The target is a bacterial four helix bundle protein.

Target sequence: MGEQIKSAKDLRVYKRAYDLSMEIFTISKTWPAEEKFSLTDQIRRSSRSVCANLREAWAKRRYEAHFVSKLTDADGETAETDTWLDYALDCGYIVADEHARLTEENRAVGSMLGSMLNNPQPFVIKKQ

Starting minibinder sequence: SLKYLLYYLRRLLRALARAEARAKKYGKESKGNPEAKDNYELYKELIKELKKDIKKVIKAIAKS

In silico complex, binder last:
């Protein structure tokens, strides 16, 4: 039996995705200025979009398919973030230990999204 | 990485299989049931999006 969930912000996946996006913001402050409108912008956008899509999914949970569609978008954003983390490593902006930790956390978010996608019914608002 | 792309491809293929099964279910239920019809149409759109995403991932795997 899980804790009572009153808003999207109370979801464990939301909390983890939010914290990851803030960590990415913090570490990317030191990346070269030429990345400001390229890699830095892209990774901040994708990591933040996970939470934005979770909020939208929560607002649209009246219909199973809407909820699932927005969670699918969130999952796509985790995949995009994984790609940008690979580039950050290959460009030398983060070290191997940092990359491993950030990708592990990002993939945990993806796994939690996967569980919700597999069984969305507990989250969907039922008509009585 | 290639390892992650293969993992993500497997997740997308599972998601496609689930979306197709759910569309079939709601399609059968849709006569006289507006909510089932709405879910059917929404899952059909999701199937299109998933197929597009799968193609992108396959291209990315082929390039790696």

All structures and changes in binding described here are a computer model's predictions, not experimental observations.

The first mutant, D38E, was predicted to bind more tightly than the starting design. On the binder's second helix, D38 had hydrogen-bonded to Y63 in a target loop. The longer glutamate lay against that tyrosine instead, and the binder's N39 also came into contact with it. Broader cover of the aromatic ring may have outweighed the lost hydrogen bond. This mutant became the running best.

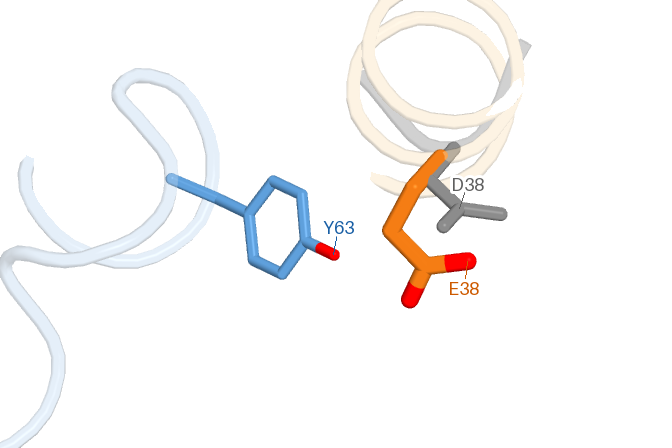
D38E beside target Y63, with the old side chain in gray, the new one in orange and target residues in blue. Only one of the repeated predictions is pictured each time, with dashes for its possible hydrogen bonds; the description keeps to bonds found in a majority of the models.

Y4R, on the binder's first helix, left the predicted affinity about the same. The tyrosine had rested on the target's A79 and D82, whereas arginine formed a salt bridge with the target's D86. The ion pair apparently did no more than replace the ring's packing, and Y4 was kept.

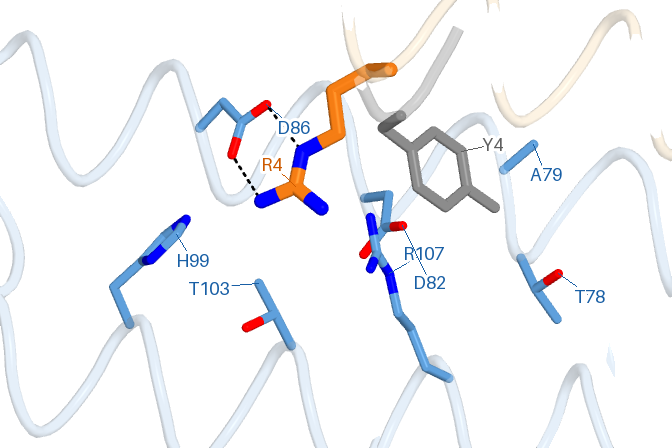
Y4R with target residues including A79, D82, D86 and R107.

L50G was expected to reduce affinity. The leucine, on the binder's second helix, only grazed the target's T72, and glycine made no lasting contact. So small a contact hardly explains the result. Glycine is a poor helix former and leaves a gap where leucine was, so the cost may have fallen on the binder's own fold. L50 stayed.

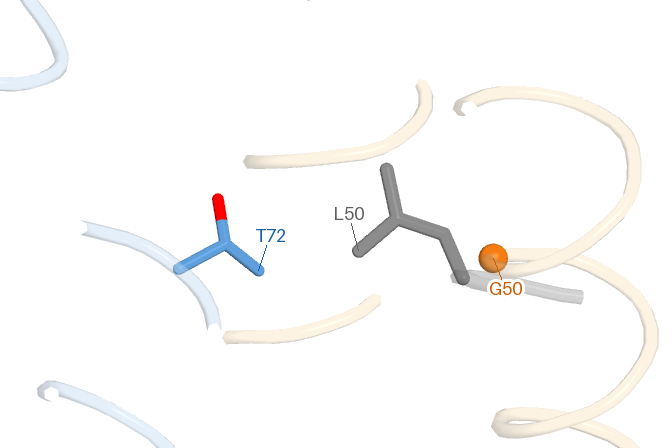
L50G near target T72.

With E35I, the binder was predicted to bind more tightly. Both glutamate and isoleucine at this second-helix position leaned on the target's Y63. A branched hydrocarbon can sit well against an aromatic ring, but the contact partner was unchanged and the cause of the gain was unclear. E35I joined D38E in the running best.

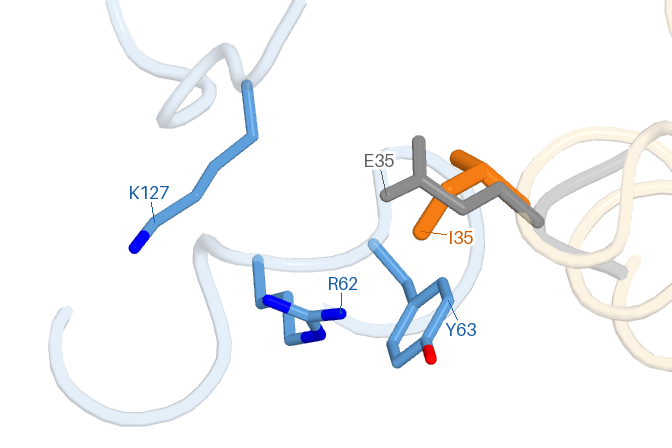
E35I with target R62, Y63 and K127.

The N39D mutant was predicted to bind far more weakly and was discarded. On the binder's second helix, N39 touched the target's Y63 and hydrogen-bonded to the backbone of target residues E64 and A65. Aspartate made the same contacts, so the difference probably lay in their chemistry. It cannot donate a hydrogen bond as an amide can, and it brings a negative charge close to the target's acidic E64.

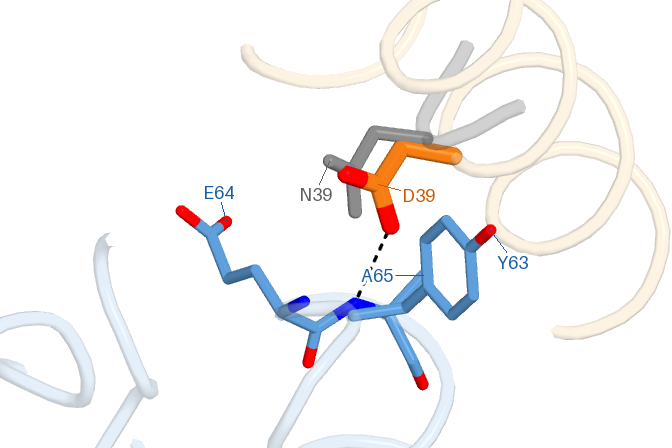
N39D with target Y63, E64 and A65.

E38L was expected to reduce affinity sharply. The binder's glutamate had lain along the target's Y63, but with leucine there the model could not settle on a reliable complex, so the new contacts were unknown. A greasier side chain was evidently not enough to suit this tyrosine, and E38 remained.

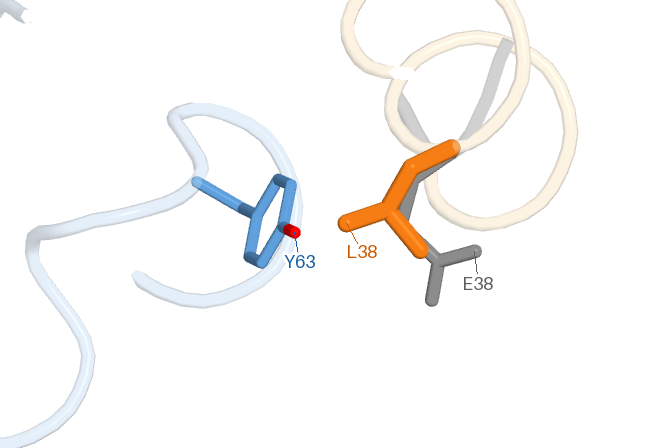
E38L near target Y63, with the mutant superimposed on the earlier design's pose.

At the binder's N-terminus, S1A made no appreciable difference to predicted binding. The backbone of S1 had hydrogen-bonded to the target's D86, which alanine merely brushed, and the binder's R18 lost contact with the target's L117. Neither interaction seemed to contribute much, and the running best was unchanged.

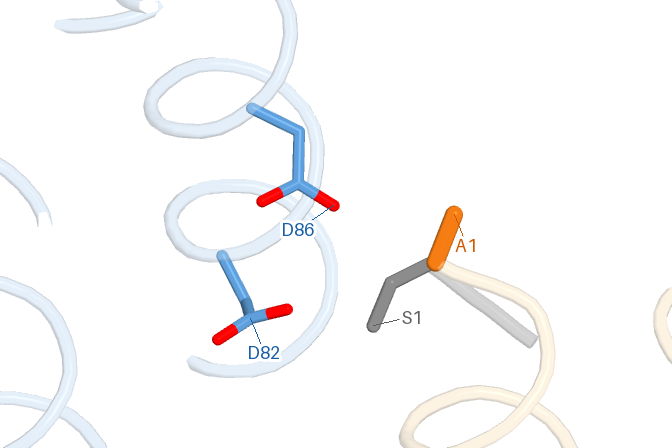
S1A with target D82 and D86.

Y7E was predicted to bind more weakly. On the binder's first helix, Y7 lightly touched the target's R107 and S111. Glutamate made a salt bridge with R107, but the binder's R11 lost both its packing and its hydrogen bond at the target's G110. The new ion pair seems to have cost more one helical turn away than it gained, so Y7 was retained.

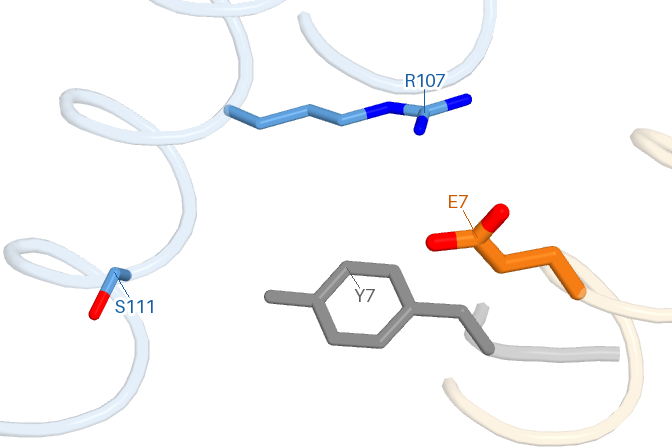
Y7E with target R107 and S111.

For I35D, predicted affinity was essentially unchanged. Aspartate kept the binder's contact with the target's Y63 and added a hydrogen bond to it. Since an acidic residue could match isoleucine, the earlier gain from E35I was unlikely to have come simply from removing a charge. The running best kept I35.

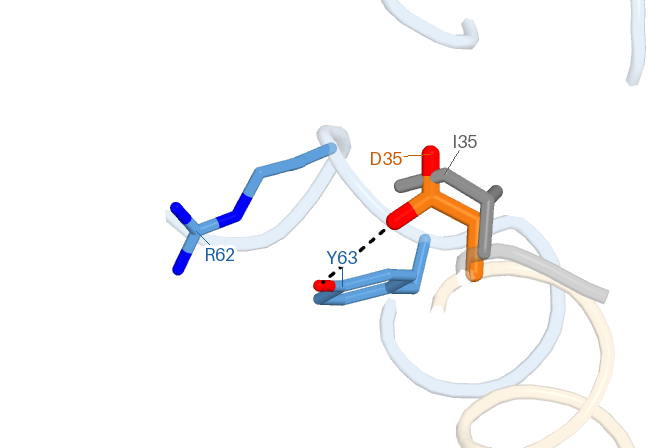
I35D with target R62 and Y63.

A large drop in affinity was expected for R11E. From the binder's first helix, R11 formed a salt bridge with the target's D75, lay against the target's G110 and hydrogen-bonded to its backbone. The mutant gave no dependable bound structure. Reversing the charge would remove the hydrogen-bond donor and set one carboxylate against another, a likely reason for the loss. The mutation was dropped.

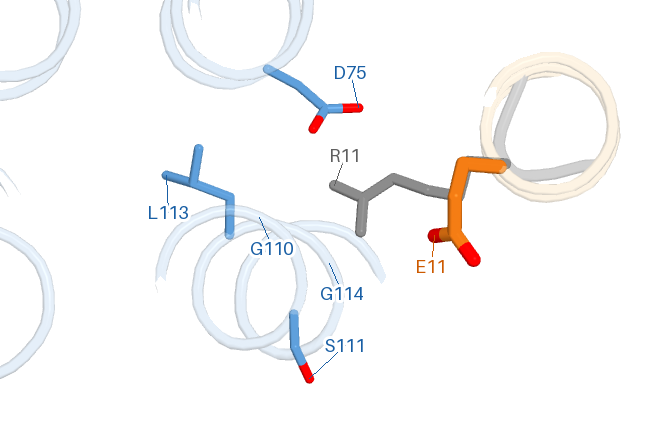
R11E near target D75, G110 and G114, with the mutant overlaid on the earlier design's pose.

R18N was predicted to bind much more tightly. The arginine, on the binder's first helix, had pressed against the target's L117 and N118, which the shorter asparagine scarcely reached. Farther away, the binder's S1 gained a backbone hydrogen bond to the target's D82, and its Y4 gained packing and a hydrogen bond with the target's T78. The binder's L46 lost contact with the target's T72. Removing a bulky side chain may have let the first helix seat better along its length. R18N was carried forward with D38E+E35I.

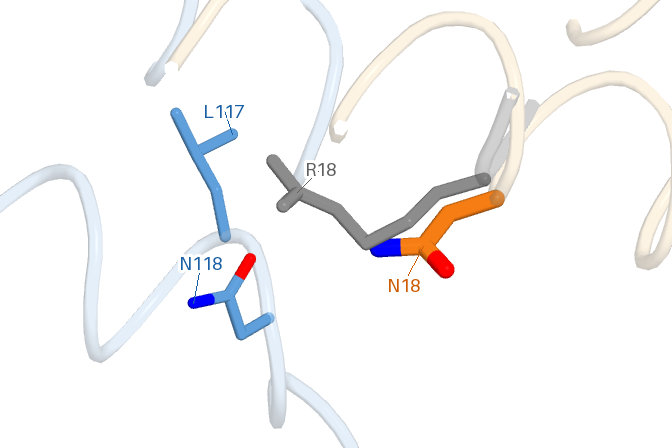
R18N with target L117 and N118.

E38M was expected to reduce affinity and was not adopted. Methionine rested on the target's Y63 just as glutamate had. The binder's R22 gained a salt bridge with the target's E64, while its R11 lost the hydrogen bond to the target's G110 backbone. With both leucine and methionine faring worse than glutamate, position 38 appeared to need a polar or acidic tip as well as reach.

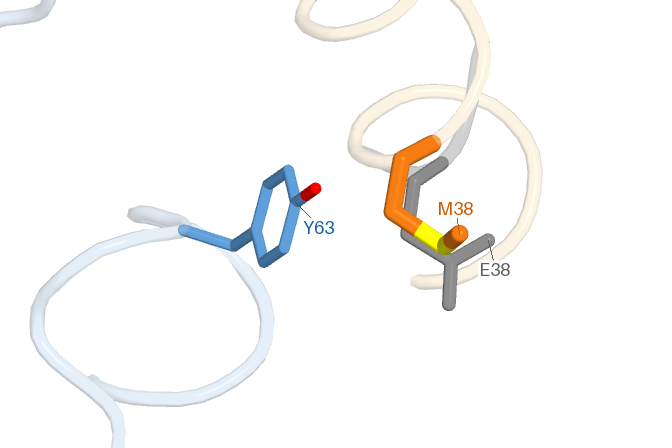
E38M beside target Y63.

Much weaker binding was predicted for Y8R. On the binder's first helix, the tyrosine covered the target's D75, G76 and A79. Arginine formed a salt bridge with D75 and still touched A79, but no longer G76. The binder also lost hydrogen bonds from S1 to the target's D82 and D86, and from Y4 to the target's T78. Small glycine and alanine residues leave a shallow surface that probably suits a flat ring better than a flexible, charged chain. Y8 stayed.

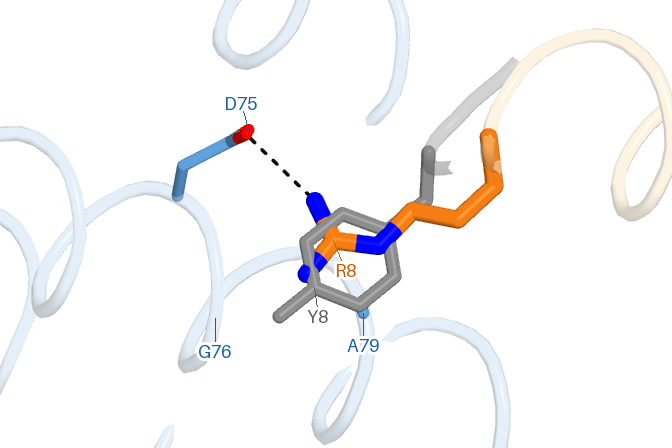
Y8R with target D75, G76 and A79.

The R11Y mutant was predicted to bind far more weakly. In place of the binder arginine's links to the target's D75 and G110, no trustworthy binding arrangement emerged. Tyrosine cannot form the salt bridge, and its rigid ring may fit poorly where a slender side chain had lain. It was set aside.

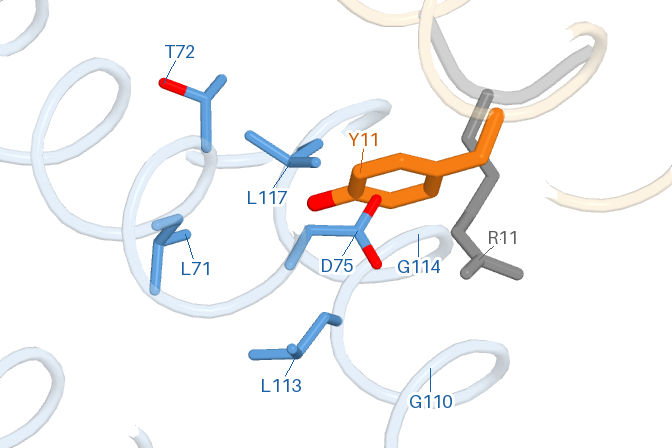
R11Y near target D75, G110, L113 and G114, with the mutant placed on the earlier design's pose.

R11K was expected to reduce affinity, though less severely than R11E or R11Y. Lysine preserved the salt bridge to the target's D75 and the hydrogen bond to its G110 backbone, but no longer packed against G110. The binder's Y4 and Y7 lost packing with the target's T78 and R107, respectively. Its S1 gained a hydrogen bond to the target's R107, and its R22 traded a hydrogen bond to the target's L117 for a salt bridge with E64. Positive charge seemed to meet only part of the need, with arginine's flat guanidinium group supplying the better fit. R11 was kept.

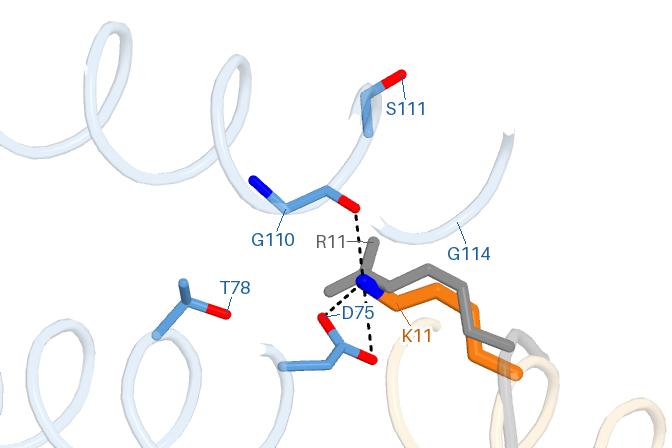
R11K with target residues including D75, T78 and G110.

With Y26W, the binder was predicted to bind more weakly. Late in the binder's first helix, Y26 both touched and hydrogen-bonded to the target's E64, whereas tryptophan only touched it. The binder's R22 gained a salt bridge to E64 but lost its backbone hydrogen bonds to the target's L117 and N118 and its contact with P120. The larger ring, lacking a hydroxyl, may have unsettled this network, and Y26 remained.

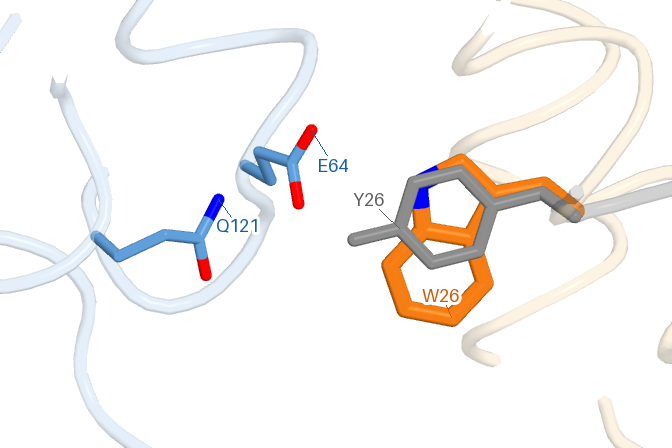
Y26W with target E64 and Q121.

I35T was expected to leave affinity about where it was. The binder's isoleucine now touched the target's Y63 and K127, and threonine kept only the Y63 contact. This suggested that K127 added little and that position 35 tolerated quite different chemistries. The running best stood.

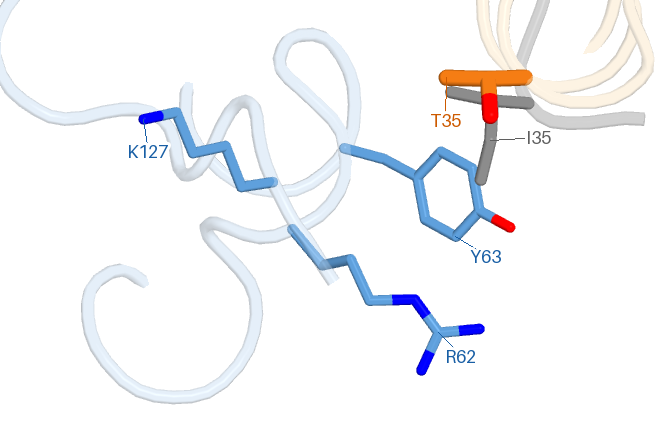
I35T with target R62, Y63 and K127.

The best design overall carried R18N+E35I+D38E. It was predicted to bind far more tightly than the starting design, with a confidently modelled interface.

Final sequence: SLKYLLYYLRRLLRALANAEARAKKYGKESKGNPIAKENYELYKELIKELKKDIKKVIKAIAKS

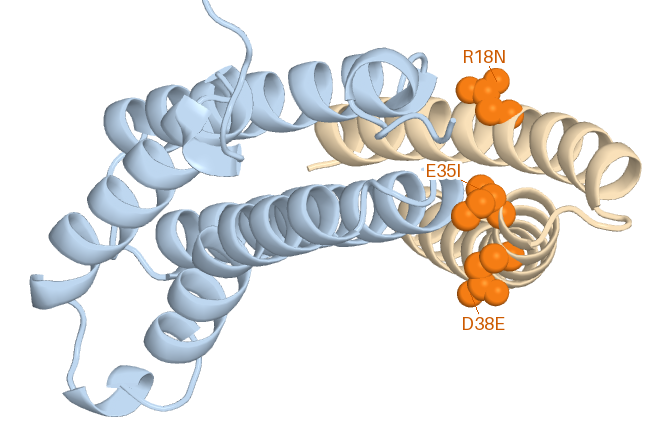
The final complex, with the target in pale blue, the binder in pale orange and the side chains changed by R18N+E35I+D38E as orange spheres.

For this target, the predictions favored a first helix with arginine at binder position 11, spanning the target's D75 and G110, and tyrosine at position 8, covering the target's G76 and A79. They also favored keeping Y7 beside the target's R107 and Y26 hydrogen-bonded to its E64, while position 18 did much better with a short asparagine than with arginine. The binder's R22 met the target's L117, N118 and P120, although it was never mutated.

On the second helix, the predictions favored a neutral amide at position 39 for the backbone of the target's E64 and A65, glutamate at 38 against its Y63, and leucine over glycine at 50. Isoleucine, aspartate and threonine all served at 35, and positions 1 and 4 tolerated the replacements tried. The binder's L42, Y43 and L46 lay along the target helix from E64 to S69, but their preferences went untested.

The predictions argued against replacing R11, placing an acid at 39, using leucine or methionine at 38, or enlarging the ring at 26. They also gave no reason to trade an interface tyrosine for a salt bridge: at positions 4, 7 and 8, the new ion pair formed without improving predicted affinity.